Student: The target is the DUF6782 domain-containing protein from Actinomyces, and the binder is a 74-residue minibinder.
Target sequence: MIDPVDRRESALLAVAHSYGVTVHRADLLPGERGRFEASQSRILISRGLTVGQEVATLAHEVVHARRGDDGHQEAAVERFVDEEAARLIITAAAYRDAEQVEGPDLWGIARHLDVTPGLVLAWQRAARRLPAILAS
Starting binder sequence: SRSRDNLNAFDSPTEQRIAALVDRIAALKREGTPEAKREIIAALKELAAVFAEEPGSTPEENELAVAIVLLPDF

Folding the sequences together gives this model.
């Protein structure tokens, strides 16, 4: 049985391709969802992710690829990349609609948007840091 | 043979159309002329139409997918 391809995933895969970056499913370390390997121009995505996890992870690795990040990054950089990935995937309008329906329920909002709670939190952090972009 | 694990091999005609459109948009972004910007708009409309051909899509999902293609330059 072939799983349907999510439109967000299709777009992110095509963007990676435009950077000259190939994307592969692989067995990664326990707890590791994805990795961008700059020297090999490739993104690795862990097997066994939900659709929401895969989309969120792919967005994160595409941001690393856009930035040209090589190797391990400090936590502040990883948080920034998460925030940028959230901005790619979650529009202010979609967030507002999800929050209106679900209330201040992190899991409910993530389920409604079909992403991860971590990506929703990253979006919320970005909204607090850059309100002119997200609020207006 | 095609690798099952290669997510952007673009083996189907639809995937090939998407890849070609995104490559064209990327090239036009590098040009940066007013004419290139008009061609980007036309290519994005074509990309939206390709996304809309796939079953199960909503206009909102297709608009987001097009926006993802456009936004990587931020």
């Amino acid at each position: 049985m072939i799983d349907p391809v999510d439109r967000r995933e299709s777009a992110l895969l095509a963007v990676a391709h435009s950077y000259g970056v190939t994307v592969h499913r692989a067995d990664l370390l326990p707890g590791e969802r994805g990795r961008f390997e700059a020297s090999q121009s490739r993104i690795l995505i862990s097997r066994g992710l939900t659709v929401g996890q895969e989309v969120a992870t792919l967005a994160h690795e595409v941001v690393h690829a856009r930035r040209g990040d090589d190797g391990h990054q400090e936590a502040a950089v990883e948080r920034f990349v998460d925030e940028e990935a959230a901005r790619l995937i979650i529009t202010a309008a979609a967030y507002r609609d999800a929050e209106q329906v679900e209330g201040p329920d992190l899991w409910g909002i993530a389920r409604h948007l079909d992403v991860t709670p971590g990506l929703v939190l990253a979006w919320q952090r970005a909204a607090r840091r850059l309100p002119a972009i997200l609020a207006s | 043979s095609r690798s099952r694990d290669n997510l952007n091999a673009f083996d189907s005609p639809t995937e090939q159309r998407i890849a070609a459109l995104v490559d064209r948009i990327a090239a036009l972004k590098r040009e940066g002329t007013p004419e290139a910007k008009r061609e980007i708009i036309a290519a994005l409309k074509e990309l939206a139409a390709v996304f809309a051909e796939e079953p199960g899509s909503t206009p909102e999902e297709n608009e987001l997918a097009v926006a993802i293609v456009l936004l990587p330059d931020f």
Structures and binding outcomes alike are computed here, not measured in any experiment. With the starting design as the current lead, what does the replacement I68M do in the binder's third helix?

Tutor: This candidate is predicted to bind worse, so Ile68 stays. In the lead, Ile68 lies against the target's Arg8, Ala11, Leu12 and Ile89. Met68 holds none of them steadily, and two helix neighbours also lose contacts: Leu64 with Arg8, and Val69 with Ala11. Both side chains are nonpolar, so polarity is not the issue; the flexible methionine may simply fill this spot less well.

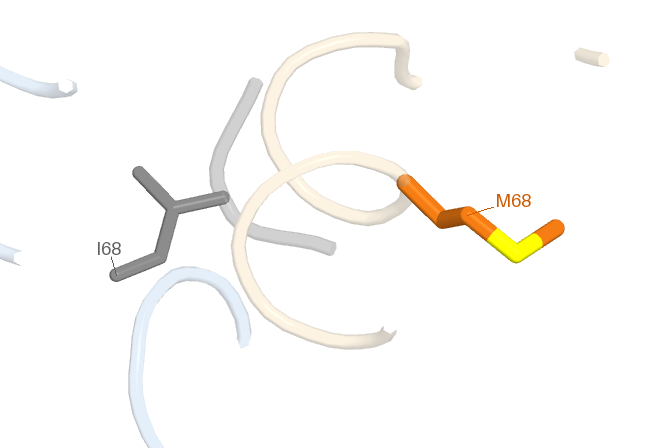
Close-up of I68M with the old binder laid onto the new pose, old side chain gray and new one orange; target residues would be blue, but none is close enough to be drawn. In every panel, a dashed line is a polar contact in that particular model; only those that persist from model to model count as bonds in the text.

Student: Next is N8L, in the binder's N-terminal loop. How does it fare?

Tutor: Much worse, by the prediction, and Asn8 is kept. Its side chain hydrogen-bonds to the backbone of the target's Val21 and Val23, while also touching Leu13, Thr22 and Val23. For Leu8 the model settles on no reliable placement, so there are no new contacts to compare. A likely reason for the drop is that leucine cannot form those side-chain hydrogen bonds.

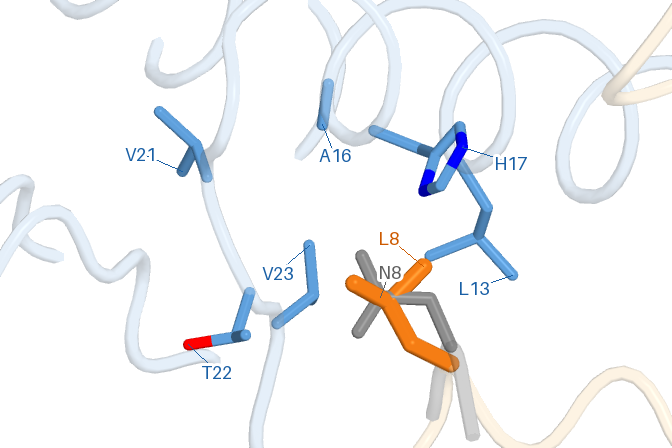
Close-up of N8L, with the target's Leu13, Ala16, His17, Val21, Thr22 and Val23.

Student: And L64N, on the third helix?

Tutor: It is predicted to bind better, and Asn64 enters the current lead. The contacts do not explain why. Leu64 sits against the target's Arg8 and Ile89, whereas Asn64 only grazes Thr91 and Ala94. Elsewhere, binder Val22 gains contact with Val15 and Val69 loses Ala11. A polar side chain is evidently tolerated here, but the source of the gain stays open.

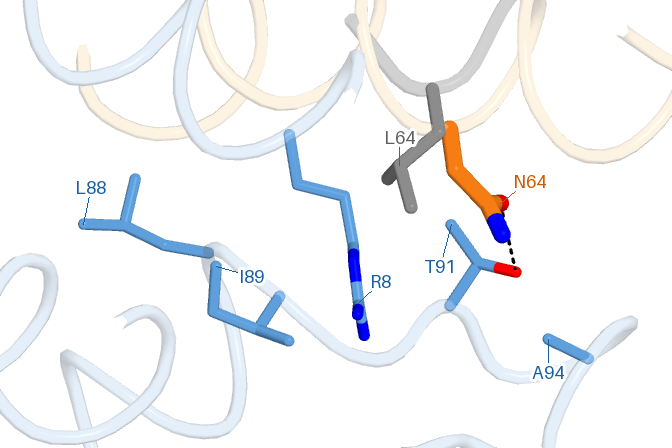
Close-up of L64N, with the target's Arg8, Leu88, Ile89, Thr91 and Ala94.

Student: With Asn64 in place, consider N6F in the N-terminal loop.

Tutor: That candidate is predicted to bind worse, and the lead keeps Asn6. The result is instructive, because the new residue touches more of the target. Asn6 meets only His24; Phe6 reaches Leu13, Val23, His24, Arg25 and Ile45. Yet its neighbours pay: Asp5 loses both its backbone hydrogen bond with Arg25 and its salt bridge with Arg47, and Leu7 loses Leu13. Binder Phe10 does gain Ala14. The bulky ring may be crowding the loop out of its place.

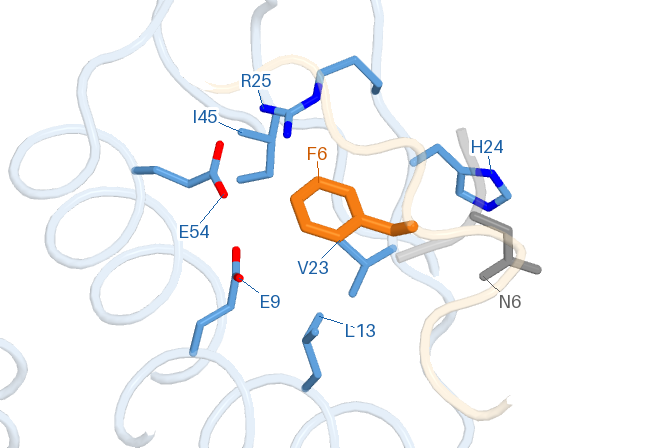
Close-up of N6F, with the target's Glu9, Leu13, Val23, His24, Arg25, Ile45 and Glu54.

Student: What if the same position takes a longer polar side chain, N6Q?

Tutor: No real change is predicted, so the current lead stands with Asn6. Gln6 keeps the contact with the target's His24 and adds Thr22, while Phe10 again picks up Ala14. Asparagine and glutamine carry the same amide group, which may be why the swap is close to neutral.

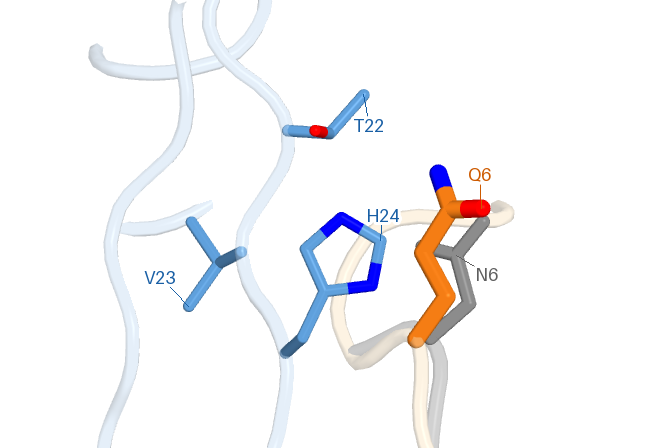
Close-up of N6Q, with the target's Thr22, Val23 and His24.

Student: Now two replacements together: N6L in the loop and A67R on the third helix.

Tutor: The pair is predicted to bind better, and both are carried forward. Leu6 trades the target's His24 for Thr22. Ala67 only grazes Thr91, but the side chain of Arg67 hydrogen-bonds to the backbone of Arg87 and Leu88 and lies along Thr91. Phe10 gains Ala14 and Val69 gains Ala11; Glu54 loses its packing against Arg7, and Ile68 loses Ile89. Arginine's long, polar side chain plausibly helps, but neither replacement is tested alone, so the credit cannot be divided.

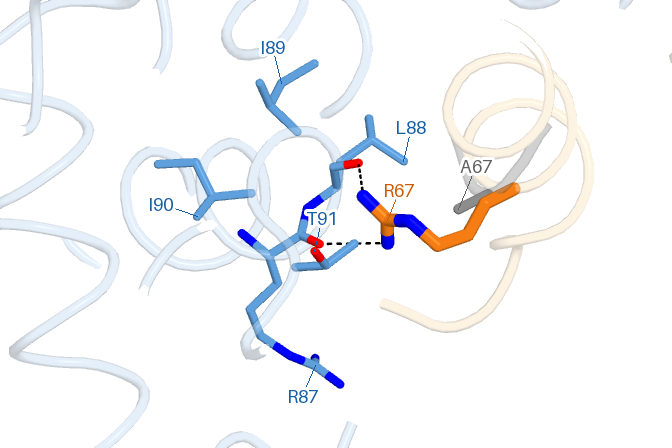
Close-up of A67R, with the target's Arg87, Leu88, Ile89, Ile90 and Thr91.

Student: Position 6 again, then, this time L6E.

Tutor: Predicted to bind worse, so Leu6 remains in the lead. Glu6 leaves the target's Thr22 and sits against His24 instead. Since Asn6 also met His24, that contact alone does not settle the matter; the negative charge, or the loss of a nonpolar side chain, may be what costs here.

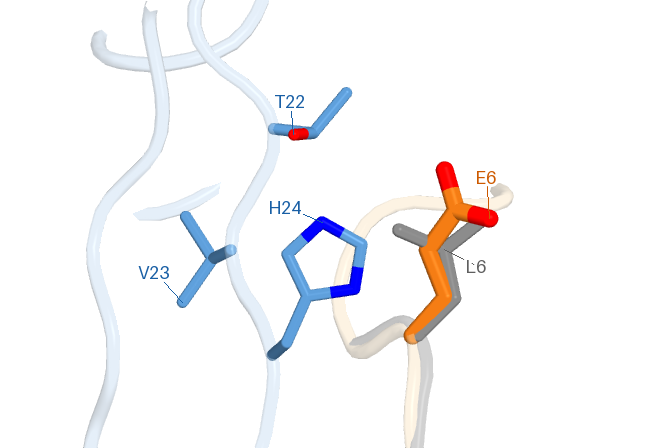
Close-up of L6E, with the target's Thr22, Val23 and His24.

Student: Near the C-terminus, in the loop after the third helix, there is P72L.

Tutor: This one is predicted to bind better, and Leu72 joins the current lead. Pro72 offers the target a backbone hydrogen bond to Arg66. Leu72 instead lays its side chain against Val15, Arg66 and Leu88, and nearby Phe74 gains Tyr19. There are losses too: Asp23's hydrogen bond to His17, Asn64's side-chain bond to the backbone of Ile89, and Ile68's contact with Leu88. The new nonpolar contact with Val15 and Leu88 probably outweighs them.

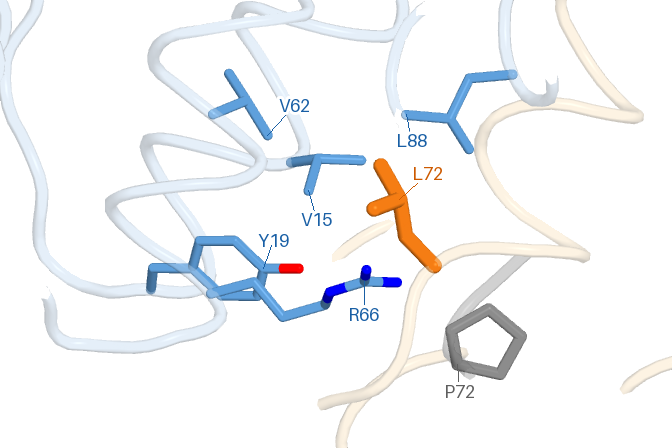
Close-up of P72L, with the target's Val15, Tyr19, Val62, Arg66 and Leu88.

Student: How about L7D, back in the N-terminal loop?

Tutor: The prediction is worse binding, and Leu7 is retained. Leu7 nestles against the target's Leu13, Val23 and Arg25 and shares a backbone-to-backbone hydrogen bond with Val23. Asp7 gives all that up for a hydrogen bond and contact with His24. Asp5 loses its links to Arg25 and Arg47, and Leu6 shifts from Thr22 to Leu13. Two binder arginines find partners, Arg2 at Asp3 and Arg4 at Arg25 through a backbone hydrogen bond, without making up the difference. A charged side chain is probably a poor match for nonpolar Leu13 and Val23.

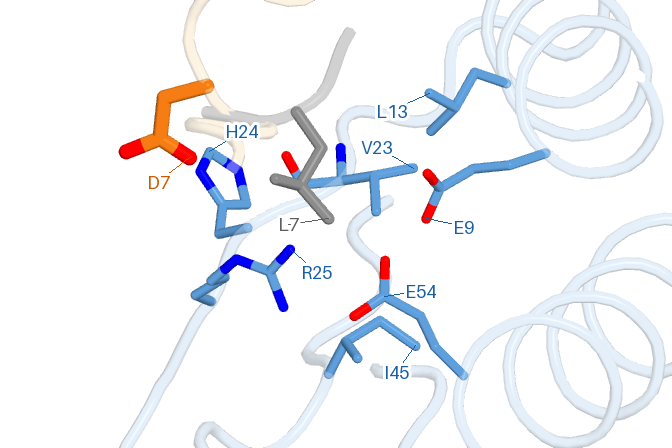
Close-up of L7D, with the target's Glu9, Leu13, Val23, His24, Arg25, Ile45 and Glu54.

Student: And F10Q, a little further along that loop?

Tutor: Much worse binding is predicted, so Phe10 stays. Phe10 rests on the target's Ala14 and His17, while Gln10 keeps no steady contact. The damage spreads: Leu6 loses Thr22, and Asn8 loses Leu13 and its bond to the backbone of Val21. Gains at Asn64, Val69 and Leu72 do not compensate. The likely cost is the loss of a large, nonpolar aromatic ring.

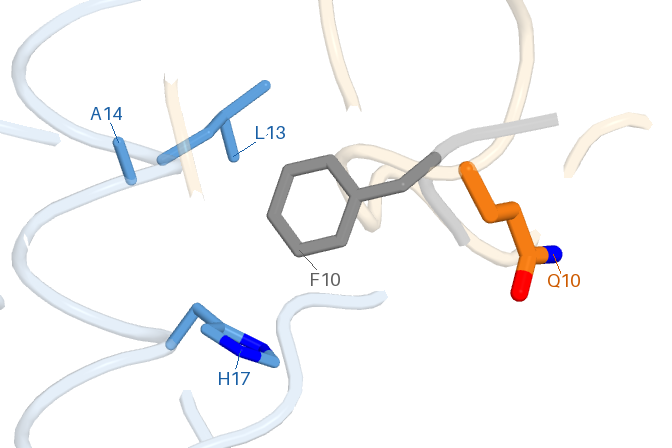
Close-up of F10Q, with the target's Leu13, Ala14 and His17.

Student: D5A removes a charge from the same loop. What follows?

Tutor: Binding is predicted to stay about the same, and the current lead keeps Asp5. The salt bridge with the target's Arg47 disappears, as it must without the acid, but the backbone-to-backbone hydrogen bond with Arg25 survives. Arg2 adds a backbone hydrogen bond to Arg25, and Leu7 touches Ile45. The salt bridge therefore seems to contribute little, or its loss is offset by these gains.

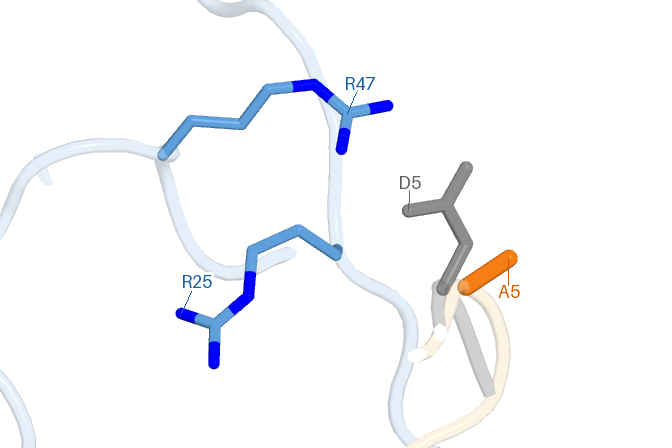
Close-up of D5A, with the target's Arg25 and Arg47.

Student: On the second helix, take F51L.

Tutor: It is predicted to bind worse, leaving Phe51 in place. Phe51 covers the target's Arg7 and Ala11 and gives Arg7 a backbone hydrogen bond. Leu51 still touches Arg7 but loses Ala11 and that bond, and Glu54's backbone hydrogen bond to Arg7 goes as well. Glu61 gains contact with Arg7. Leucine is nonpolar too, so the smaller size and missing ring are the likelier causes.

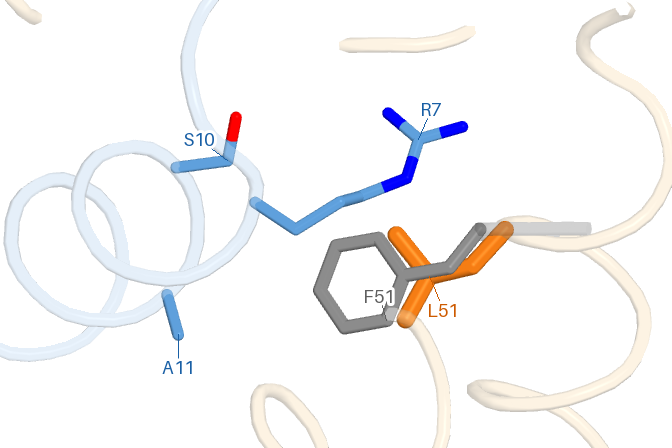
Close-up of F51L, with the target's Arg7, Ser10 and Ala11.

Student: S57P sits in the loop before the third helix. Does it matter?

Tutor: Yes: the candidate is predicted to bind much worse, and Ser57 is kept. Ser57 both hydrogen-bonds to and touches the target's Arg7. Pro57 keeps the touch but not the bond, and Glu54's backbone hydrogen bond to Arg7 is lost too. Proline's side chain has no hydroxyl to offer, which probably accounts for part of the drop.

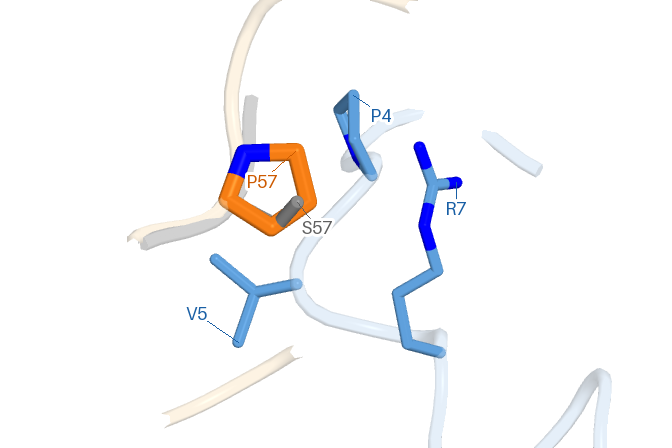
Close-up of S57P, with the target's Pro4, Val5 and Arg7.

Student: Position 10 could also take a nonpolar residue without a ring: F10L.

Tutor: Still much worse, according to the prediction, so Phe10 holds its place. Leu10 just grazes the target's His17 and misses Ala14. As with Gln10, Leu6 loses Thr22, and Asn8 loses Leu13 and the backbone of Val21. New contacts from Leu6 to His24, Ala9 to Leu13 and Glu15 to Ser10 do not rescue it. Being nonpolar is apparently not enough; the size or aromatic character of phenylalanine seems to be needed.

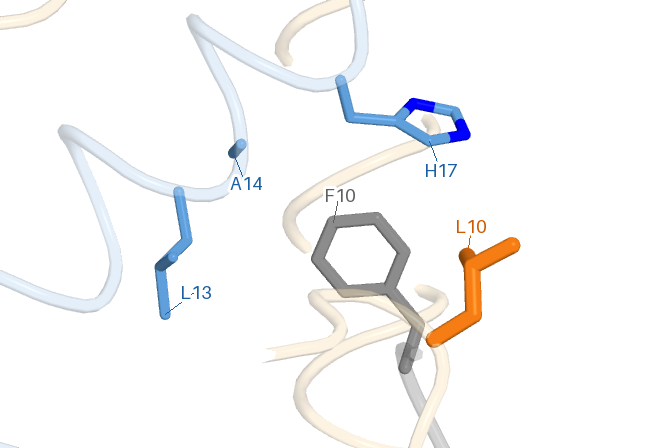
Close-up of F10L, with the target's Leu13, Ala14 and His17.

Student: What about a longer acid at position 7, L7E?

Tutor: The candidate is predicted to bind much worse, and Leu7 stays. Like Asp7, Glu7 swaps the target's Leu13, Val23 and Arg25 for a hydrogen bond and contact with His24. Asp5 again loses Arg25 and Arg47, and Leu6 loses Thr22. Arg2 forms a salt bridge with Glu9 but also ends up near the like-charged Arg25, and Ser1 touches Gly48. An acid of either length seems unsuited to this nonpolar site.

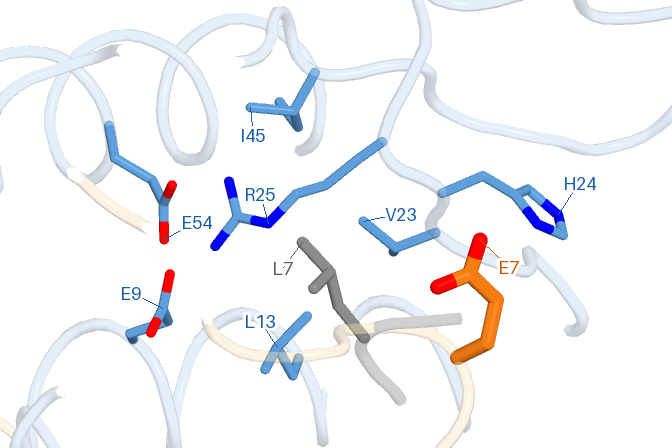
Close-up of L7E, with the target's Glu9, Leu13, Val23, His24, Arg25, Ile45 and Glu54.

Student: P55I is in the loop after the second helix. What happens?

Tutor: Binding is predicted to be much worse, and the lead keeps Pro55. Pro55 itself makes only slight contact with the target's Pro4 and Arg7, and the model finds no dependable placement for Ile55. The contacts therefore do not explain so large a drop. Proline's rigidity may help hold the loop, but that is a guess.

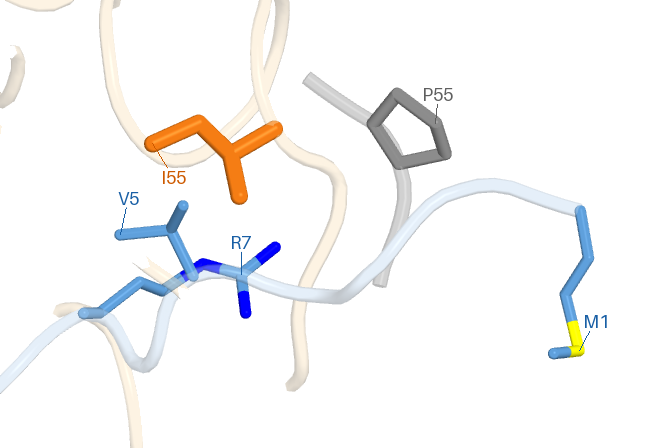
Close-up of P55I, with the target's Met1, Val5 and Arg7.

Student: Then a double candidate in the N-terminal loop: L7D with S12D.

Tutor: Much worse binding is predicted, and neither replacement is adopted. Asp7 again leaves Leu13 and Val23 for His24, now also bonding through its side chain to the backbone of Arg25. Asp5 loses Arg25 and Arg47 once more, and Leu6 exchanges Thr22 for Leu13 and Val23. L7D alone, on the same lead, is predicted to be worse but not by as much, so S12D appears to add harm. Its contacts do not say how, since neither Ser12 nor Asp12 steadily touches the target.

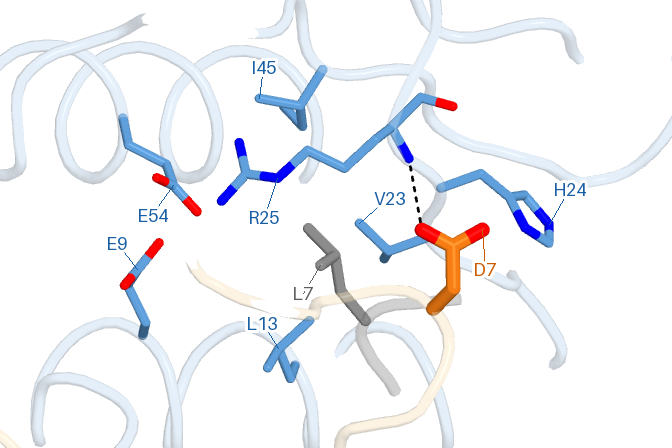
Close-up of L7D from the double candidate, with the target's Glu9, Leu13, Val23, His24, Arg25, Ile45 and Glu54.

Student: Which design stands as the overall best?

Tutor: The lead carrying N6L, L64N, A67R and P72L, which is predicted to bind much better than the starting design.
Final binder sequence: SRSRDLLNAFDSPTEQRIAALVDRIAALKREGTPEAKREIIAALKELAAVFAEEPGSTPEENENAVRIVLLLDF

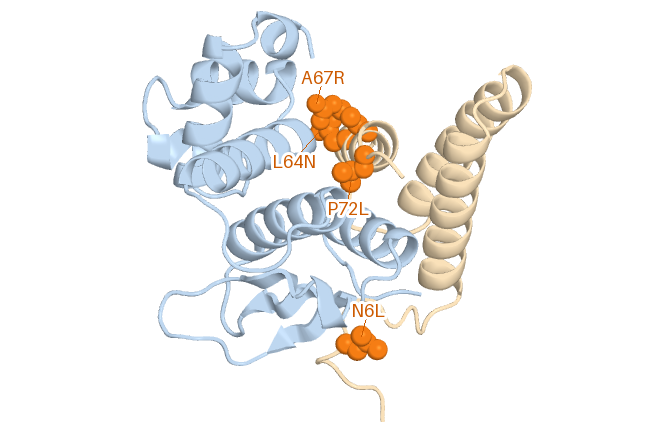
The whole final complex, target pale blue and binder pale orange, with the side chains that differ from the start as orange spheres.

Student: So what does this target want from a binder?

Tutor: The predictions favor an N-terminal loop with a nonpolar residue at 7, set against the target's Leu13 and Val23; both acids fail there. They favor asparagine at 8, whose side chain bonds to the backbone of Val21 and Val23, and phenylalanine at 10, against Ala14 and His17, where neither glutamine nor leucine substitutes. Position 6 is more forgiving: leucine belongs to the best design, asparagine and glutamine score alike, and phenylalanine and glutamate do worse in the leads where they are tried. Asp5 looks dispensable, despite its salt bridge.

Around the target's Arg7, the predictions favor phenylalanine at 51 and serine at 57, with proline kept at 55 for reasons the contacts leave unclear. On the third helix, isoleucine suits 68 better than methionine, and asparagine beats leucine at 64, also without a clear explanation. Arginine at 67 reaches the backbone of Arg87 and Leu88, though its benefit is never separated from that of Leu6. At 72, leucine is favored over proline, covering Val15, Arg66 and Leu88.

What to avoid, on these predictions, is an acid facing the Leu13 and Val23 patch, a smaller or polar stand-in for Phe10, and any replacement judged only by the contacts it adds. Phe6 touches more of the target than Asn6, yet is predicted to bind worse as its neighbours lose their hold.